# Designing a minibinder against ribosomal protein L7A

The target is large subunit ribosomal protein L7A from Bacillales.

Target sequence: MSYEKVAQANQSIIIGAKQVIKSIKHGDALEVVVAENAERRITDKVLKAANDYDVPITFVESMKKLGEASGIDVGAAAVAINK

Starting binder sequence: SEEEEEMEDDFYMLFFPPENEKEKEISEEVRKEFLNFLKTKDVEDAFEKIKSKVSKSERLSKYFEVFKNDILEVLLEVAERN

Predicted structure:
């Protein structure tokens, strides 16, 4: 479900926790998608940034599926859908 | 700074999430290279050593290729602060 939103927004996404946090802080992110099976230390940083900047958060189950939806050959802990 | 300390602890997890014991060992080696880099601030050396360590795993090498520009950006940002 939420993987389809990432796949459909493919041209306007940011991949990776570090870059997602930057996109949130720059005001570019419309929504953040976070994988529940990623390391909590990483996802907590993304969640904090999203909450601090009032960016909606969607959770998905799998890093591997999120990476696939994002068009990369590896898993992704977080993805931002940008304006 | 506090932000640099958090990156020290999590650098390898940002880029190289391990899925098995071999990958955990490689990720620990990458962590050690990053900690050494915090002392030397030698960006090119750290970048090449990280690449060398992850080359032991096809999957971690794929992560490196996906995130190599982001990895370089982190190394440059850290070196500029100190």
């Amino acid at each position: 479900m939420s993987y389809e939103k990432v796949a459909q927004a493919n041209q306007s996404i940011i991949i990776g926790a570090k870059q997602v946090i930057k996109s949130i802080k720059h005001g570019d992110a419309l929504e953040v998608v976070v994988a529940e099976n990623a390391e909590r230390r990483i996802t907590d940083k993304v969640l904090k940034a999203a909450n601090d900047y009032d960016v909606p958060i969607t959770f998905v189950e799998s890093m591997k599926k999120l990476g696939e939806a994002s068009g990369i050959d590896v898993g992704a802990a977080a993805v931002a859908i940008n304006k | 700074s506090e932000e640099e300390e958090e990156m020290e602890d999590d650098f390898y997890m940002l880029f190289f999430p391990p899925e098995n014991e071999k990958e955990k060992e490689i990720s620990e080696e990458v962590r050690k290279e990053f900690l050494n880099f915090l002392k030397t601030k030698d960006v090119e050396d750290a970048f090449e050593k990280i690449k060398s360590k992850v080359s032991k795993s096809e999957r971690l090498s794929k992560y490196f290729e996906v995130f190599k520009n982001d990895i370089l950006e982190v190394l440059l940002e850290v070196a500029e602060r100190n």

Every structure and every effect on binding described here comes from computation rather than experiment.

## Step 1: Asp10Tyr/Phe67Tyr

If we introduce Asp10Tyr/Phe67Tyr, the prediction is tighter binding. In binder helix 1, Asp10 has no stable partner, whereas Tyr10 lies against target Lys18. In helix 4, Phe67 rests on target Ile15 and Gly16, while Tyr67 hydrogen-bonds to the backbone of target Gly75, presumably through its added hydroxyl. Binder Phe16 also settles against target Met63 and Gly75. Either substitution could be responsible, and both enter the template, the best design so far, on which the next step builds.

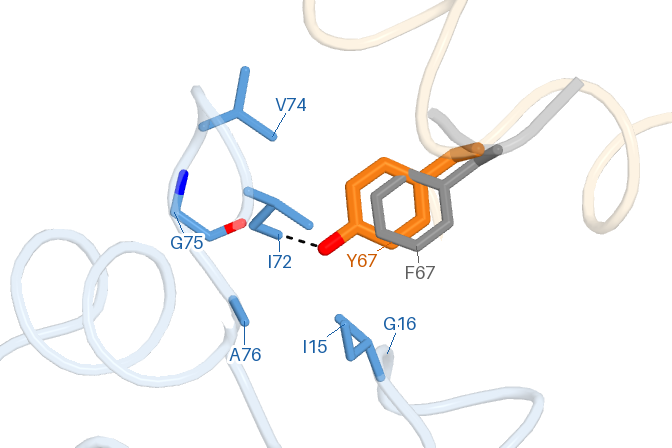
Phe67Tyr, with the old side chain in gray, the new one in orange, and target residues including Ile15, Gly16 and Gly75 in blue. Dashes in these pictures mark polar contacts in a single prediction; the discussion ignores those that don't recur across predictions.

## Step 2: Lys62Ala

Introduced into this binder, Lys62Ala is a neutral change for predicted binding. Lysine and alanine at this helix 4 position both only graze target Val74, so the long, charged side chain seems dispensable. The template keeps Lys62.

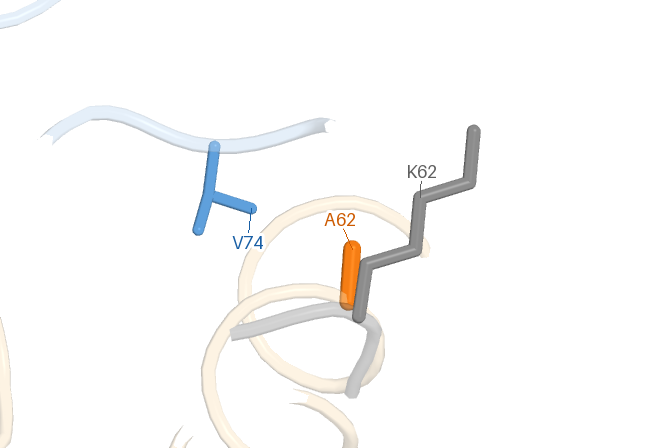
Lys62Ala beside target Val74.

## Step 3: Tyr12Leu

Applied to the template, Tyr12Leu leaves computed binding about the same. Tyr12, in helix 1, leans on target Arg41 and Ile42, while leucine meets target Glu39. Elsewhere, binder Glu73 gains packing against target Lys18, and binder Met13 loses touch with target Lys45. These exchanges appear to cancel, and the template is unchanged.

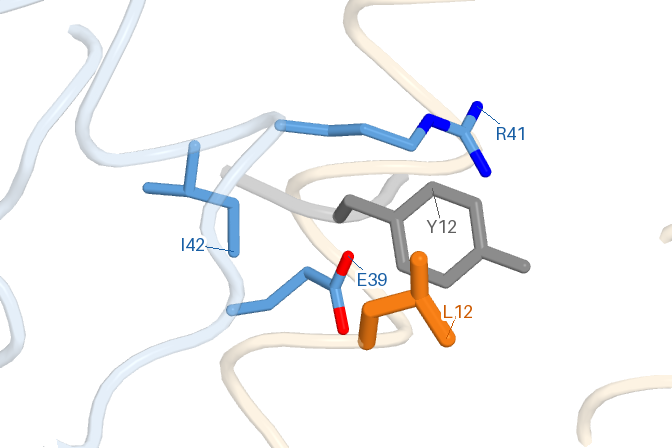
Tyr12Leu with target Glu39, Arg41 and Ile42.

## Step 4: Tyr67Val

Variant Tyr67Val is predicted to be a compromised binder. Tyr67 reaches from helix 4 to the backbone of target Gly75, and valine has neither the length nor the hydroxyl to make that hydrogen bond. This is a plausible cause, although the variant cannot be placed reliably on the target. Tyr67 stays.

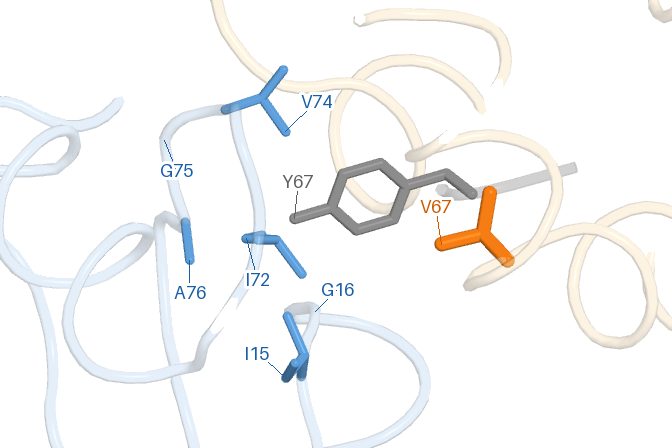
Tyr67Val with nearby target residues, including Ile15, Val74 and Gly75.

## Step 5: Val66Leu

With Val66Leu, modelled binding goes down. Val66, in helix 4, nestles against the hydrophobic target loop residues Ile72 and Val74. Leucine is also hydrophobic but is longer and branches differently, so shape may be the problem. There is no dependable model of the complex to check this against, and the template keeps valine.

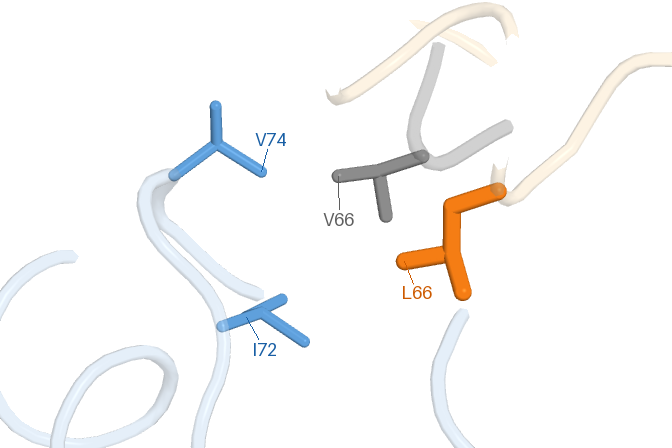
Val66Leu opposite target Ile72 and Val74.

## Step 6: Phe16Pro

In the Phe16Pro variant, predicted recognition of the target is improved over the template. Phe16, in the loop after helix 1, touches target Met63, Gly75 and Ala76, whereas proline just brushes Met63. Binder Tyr63 now rests on target Gly75 and hydrogen-bonds to its backbone, though binder Met13 loses contact with target Lys45. The smaller, more rigid residue may steady the loop and leave room for Tyr63. Pro16 is carried forward.

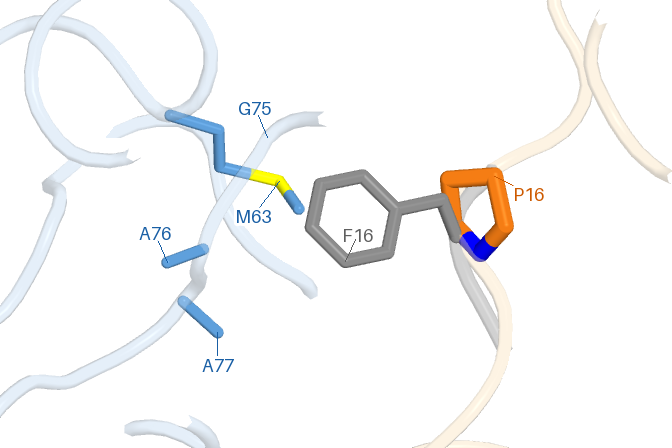
Phe16Pro with target Met63, Gly75, Ala76 and Ala77.

## Step 7: Glu73Lys

If we introduce Glu73Lys, we can expect much looser binding. From helix 4, Glu73 forms salt bridges with target Lys18 and Lys22 and a hydrogen bond with target Gln19. Lysine holds none of these, and binder Asp70 also loses its packing against Gln19. A positive charge facing two target lysines is probably repelled as well. Glu73 stays.

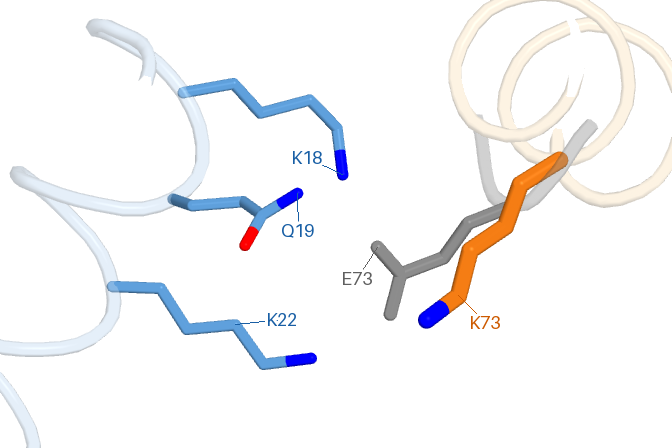
Glu73Lys facing target Lys18, Gln19 and Lys22.

## Step 8: Lys62Thr

Introduced into the template, Lys62Thr is a setback for predicted binding. Where lysine only skims target Val74, threonine sits against both Asp73 and Val74 of the target. Binder Tyr67 also gains contact with that valine, but binder Tyr63 loses its packing on target Gly75. Since alanine is tolerated here, the likely trouble is threonine's branched side chain disturbing helix 4 and the neighboring tyrosine. The substitution is dropped.

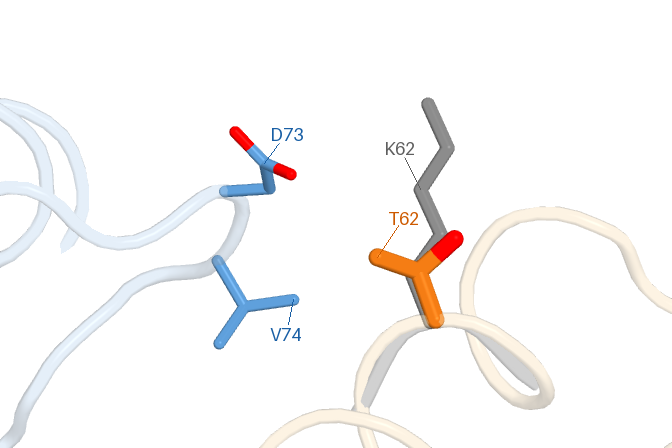
Lys62Thr beside target Asp73 and Val74.

## Step 9: Val74Ala

Applied to the template, Val74Ala is computed to favor binding. The binder's own residue 74, in helix 4, touches target Lys18 both before and after, and binder Pro17 loses a contact with target Glu39. The contacts do not explain the gain, though alanine's greater preference for helices may contribute. Ala74 joins the template.

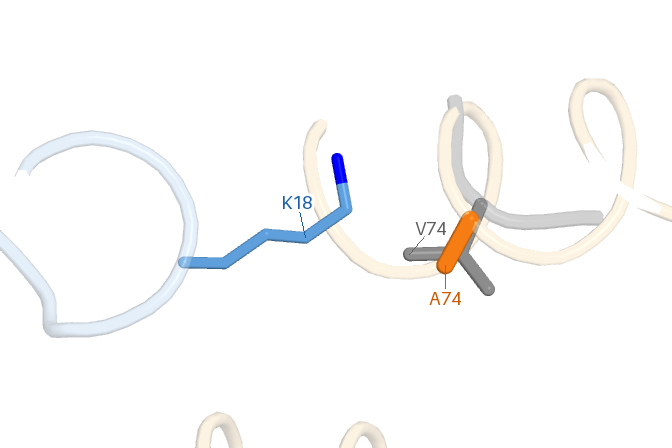
Binder Val74Ala next to target Lys18.

## Step 10: Asp9His/Tyr10Phe

Variant Asp9His/Tyr10Phe is modelled as a severely compromised binder. In helix 1 of the template, Asp9 makes salt bridges with target Arg41 and Lys45, and Tyr10 lies on target Lys18. The variant yields no trustworthy bound arrangement. Losing the negative charge seems likelier to matter than losing the hydroxyl, but this step cannot separate the two. Neither substitution is kept.

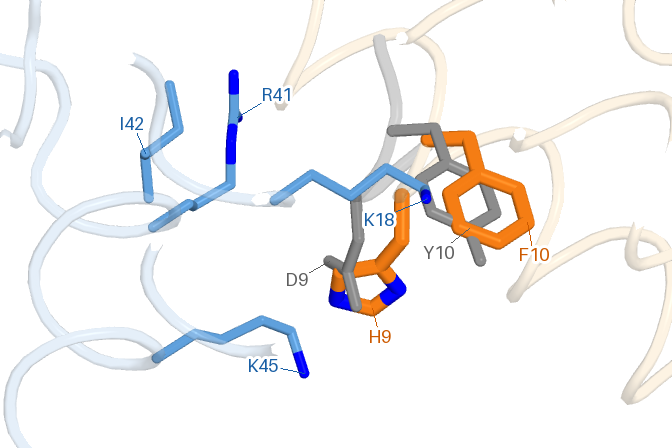
Asp9His/Tyr10Phe with target Lys18, Arg41, Ile42 and Lys45.

## Step 11: Tyr63Leu/Val66Phe

With Tyr63Leu/Val66Phe, both in helix 4, predicted binding falls sharply. Tyr63 covers target Val74 and Gly75 and hydrogen-bonds to the Gly75 backbone, while leucine retains only a glancing contact with that valine. Phe66 keeps the contacts of Val66 and adds target Ile15, and binder Pro16 settles onto target Met63. The added packing may fail to repay the lost hydrogen bond, or the larger residue at 66 may itself fit poorly. The template stands.

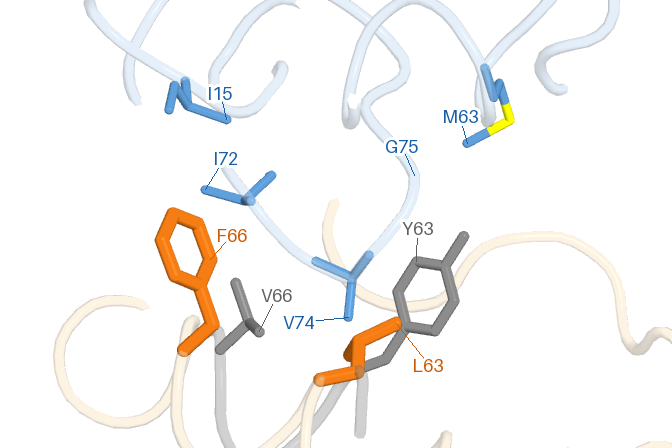
Tyr63Leu/Val66Phe with target Ile15, Met63, Ile72, Val74 and Gly75.

## Step 12: Asp9Phe/Tyr12Asn

In the Asp9Phe/Tyr12Asn variant, computed recognition is far poorer than in the template. Phe9 lies against target Ile42 and Lys45 but cannot make aspartate's salt bridges. Asn12 hydrogen-bonds to target Arg41 and still touches Ile42, giving up tyrosine's contact with Glu39. Binder Glu8 also loses its salt bridge to Arg41, and binder Tyr63 its packing on target Gly75. Weaker charge pairing along helix 1 is a reasonable explanation, though either substitution could contribute. Both are discarded.

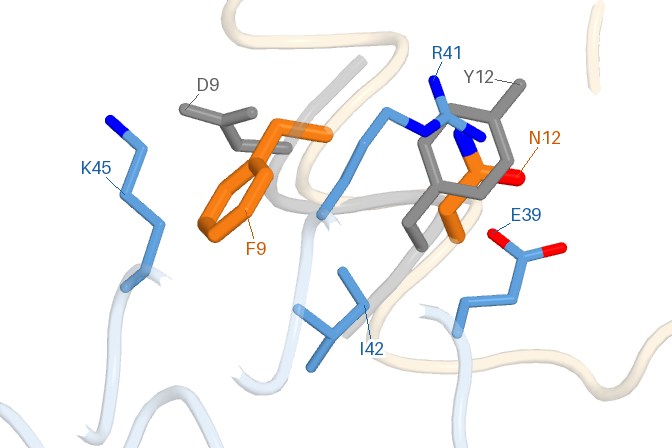
Asp9Phe/Tyr12Asn with target Glu39, Arg41, Ile42 and Lys45.

## Step 13: Asp70Gln

If we introduce Asp70Gln, the model gives looser binding. Asp70, in helix 4, both touches and hydrogen-bonds to target Gln19. Glutamine keeps the packing but bonds to the backbone of target Ile15. The original bond may be the more useful one, or the negative charge may matter so near the target's lysines. Asp70 remains.

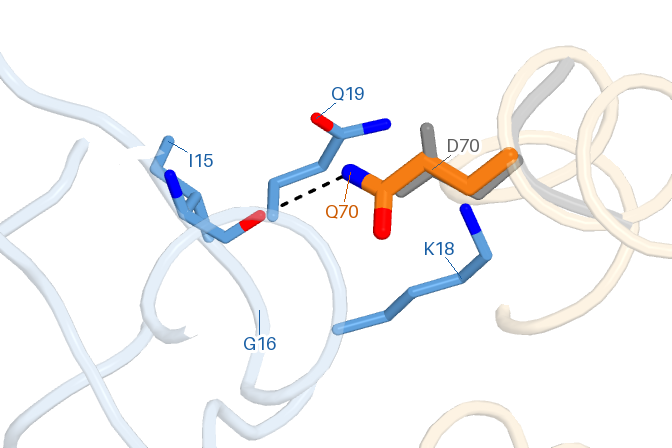
Asp70Gln with target Ile15, Gly16, Lys18 and Gln19.

## Step 14: Met13Trp

Introduced into this binder, Met13Trp is a major setback for predicted binding. Met13, in helix 1, fits among target Ala17, Lys18 and Ile42. Tryptophan keeps these partners and adds target Ile21, so lost contacts are not the explanation. Its bulky, rigid ring may crowd a site to which flexible methionine can adapt. Met13 stays.

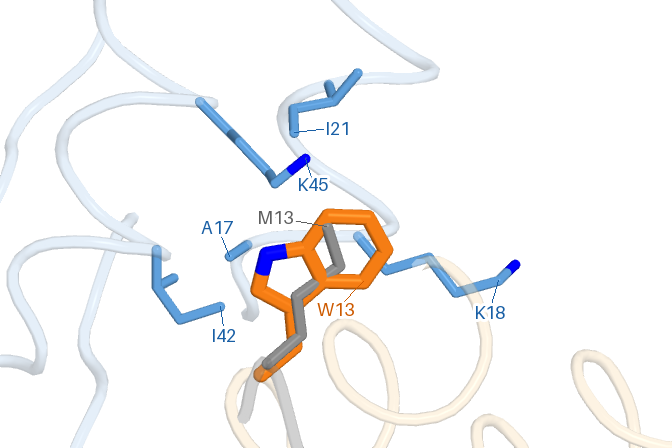
Met13Trp among target Ala17, Lys18, Ile21, Ile42 and Lys45.

## Step 15: Lys22Glu/Ile26Val/Ser61Gln/Leu76Ser

Applied to the template, Lys22Glu/Ile26Val/Ser61Gln/Leu76Ser is expected to disfavor binding. Binder positions 22 and 26 lie in helix 2, and 61 and 76 in helix 4. None holds a lasting contact with the target before or after, so any cause is presumably indirect, perhaps looser packing within the binder. All four are left out.

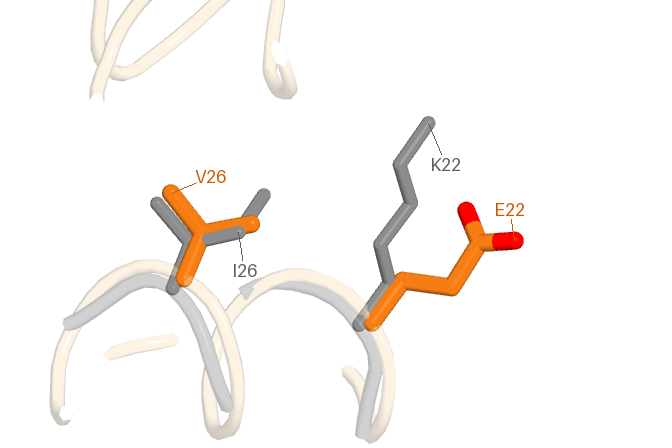
Lys22Glu/Ile26Val in the binder, with no target residue near enough to draw.

## Step 16: Phe47Val

Variant Phe47Val is predicted to bind about as well as the template. Neither residue at this helix 3 position engages the target, which probably explains why removing a whole ring matters so little. The template keeps Phe47.

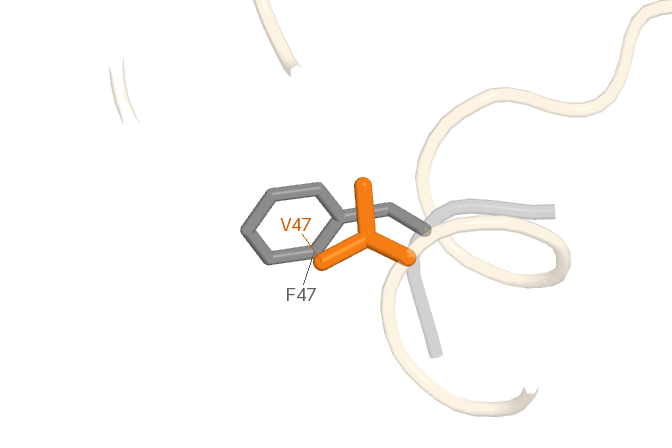
Phe47Val, with no target residue within drawing range.

## Step 17: Met13Ser/Glu73His

With Met13Ser/Glu73His, computed binding goes down steeply. Serine touches the same target residues as methionine, though with less hydrophobic surface. His73 loses the links to target Lys18, Gln19 and Lys22, and its helix 4 neighbors follow: Asp70 loses packing on Gln19, Ala74 its contact with Lys18, and Glu77 its salt bridge to Lys18. Binder Glu5, Glu8 and Asp9 gain contacts with target Lys45, Arg41 and Ile42, respectively, apparently without compensating. The pattern recalls step 7, but serine may share the blame. Neither substitution is retained.

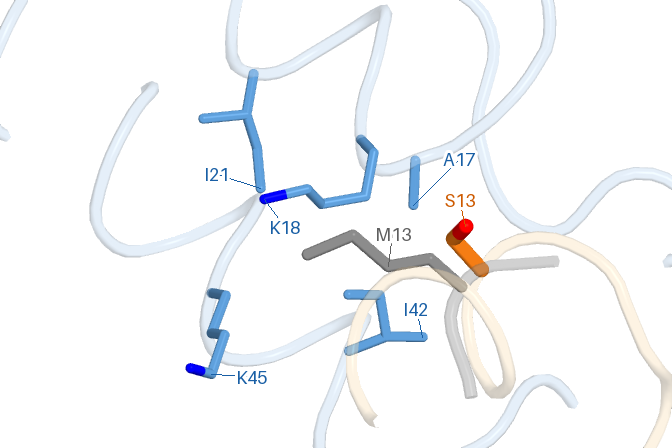
Met13Ser with surrounding target residues, including Ala17, Lys18 and Ile42.

## Step 18: Glu8Ser/Asp9Arg/Met13Glu/Tyr67Phe

In the Glu8Ser/Asp9Arg/Met13Glu/Tyr67Phe variant, predicted recognition is far poorer than in the template. The substitutions remove the acids paired with target Arg41 and Lys45, put a positive charge in their vicinity, bring a carboxylate into methionine's largely nonpolar site, and delete the hydroxyl that can bond to target Gly75. Any of these could hurt, and the modelled complex is too uncertain to read. The template is unchanged.

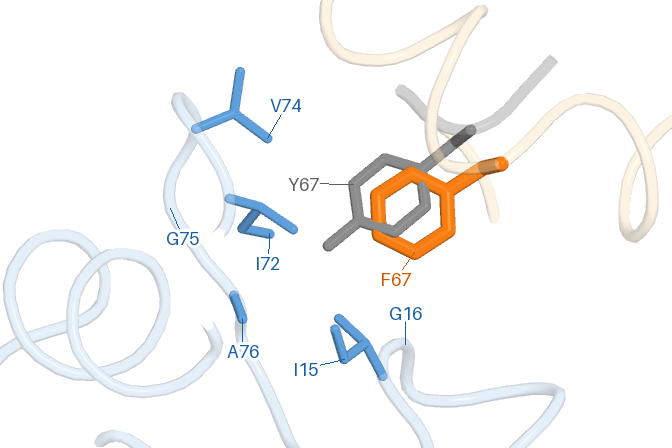
Tyr67Phe with nearby target residues, including Ile15, Val74 and Gly75.

## Step 19: Tyr12Leu/Lys24Arg/Ser57Asn/Lys62Ala

If we introduce Tyr12Leu/Lys24Arg/Ser57Asn/Lys62Ala, the prediction is tighter binding. Leu12 keeps tyrosine's contacts with target Glu39 and Ile42 but not Arg41, and Ala62, like lysine, hardly reaches target Val74. Binder positions 24, in helix 2, and 57, in a loop, have no stable target partner before or after. The contacts offer no clear explanation. Tyr12Leu and Lys62Ala are each neutral on an earlier template, so the gain could come from the other two, the combination or the changed background. All four are kept.

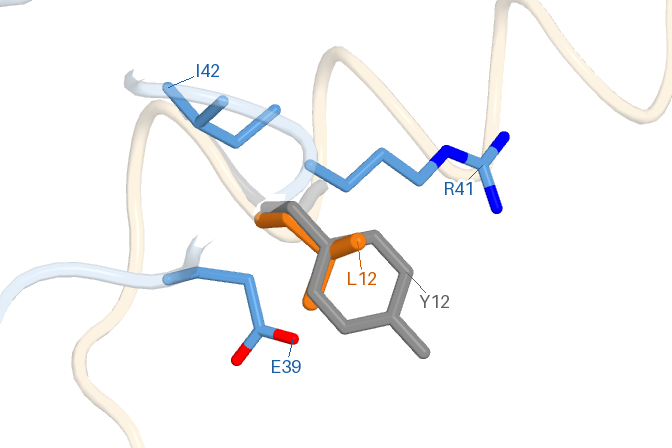
Tyr12Leu beside target Glu39, Arg41 and Ile42.

## The final design

The step 19 design is the best overall. It carries Asp10Tyr/Tyr12Leu/Phe16Pro/Lys24Arg/Ser57Asn/Lys62Ala/Phe67Tyr/Val74Ala and is predicted to bind far better than the starting binder, with a confidently modelled interface.

Final sequence: SEEEEEMEDYFLMLFPPPENEKEREISEEVRKEFLNFLKTKDVEDAFEKIKSKVSKNERLSAYFEVYKNDILEALLEVAERN

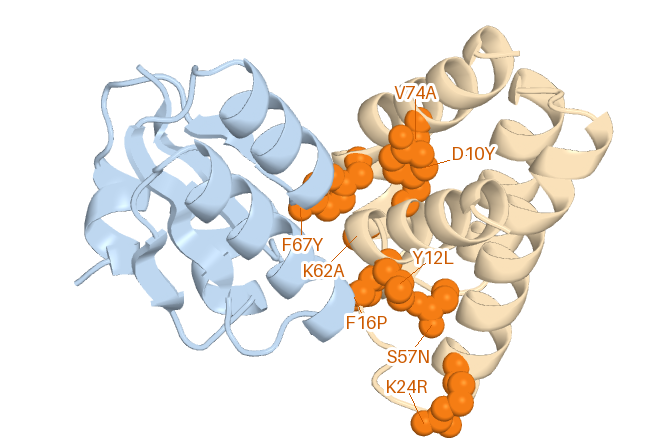
The final complex, with the target in pale blue, the binder in pale orange, and side chains that differ from the start as orange spheres.

## What this target wants from a binder

The predictions favor acidic side chains facing two basic patches on the target. From binder helix 1, Glu8 pairs with target Arg41, and Asp9 with Arg41 and Lys45. From helix 4, Glu73 and Glu77 pair with target Lys18 and Lys22, while Asp70 and Glu73 hydrogen-bond to target Gln19.

Around these charges, the favored packing is a matter of fit. Flexible Met13 sits among target Ala17, Lys18 and Ile42, Tyr10 and a small Ala74 both touch target Lys18, and binder position 12 accepts leucine or tyrosine. At the target loop from Ile72 to Gly75, the predictions favor a compact Val66 and tyrosines at binder positions 63 and 67 that hydrogen-bond to the Gly75 backbone, with proline preferred to phenylalanine at binder position 16.

They argue against reversing the charge at binder position 73, glutamine at 70, tryptophan at 13, leucine at 66, valine at 67 and threonine at 62. Every variant lacking Asp9 also fares much worse, though always alongside other substitutions. Extra contacts alone are a poor guide: the predictions favor keeping the charge pairs and backbone hydrogen bonds over adding bulk.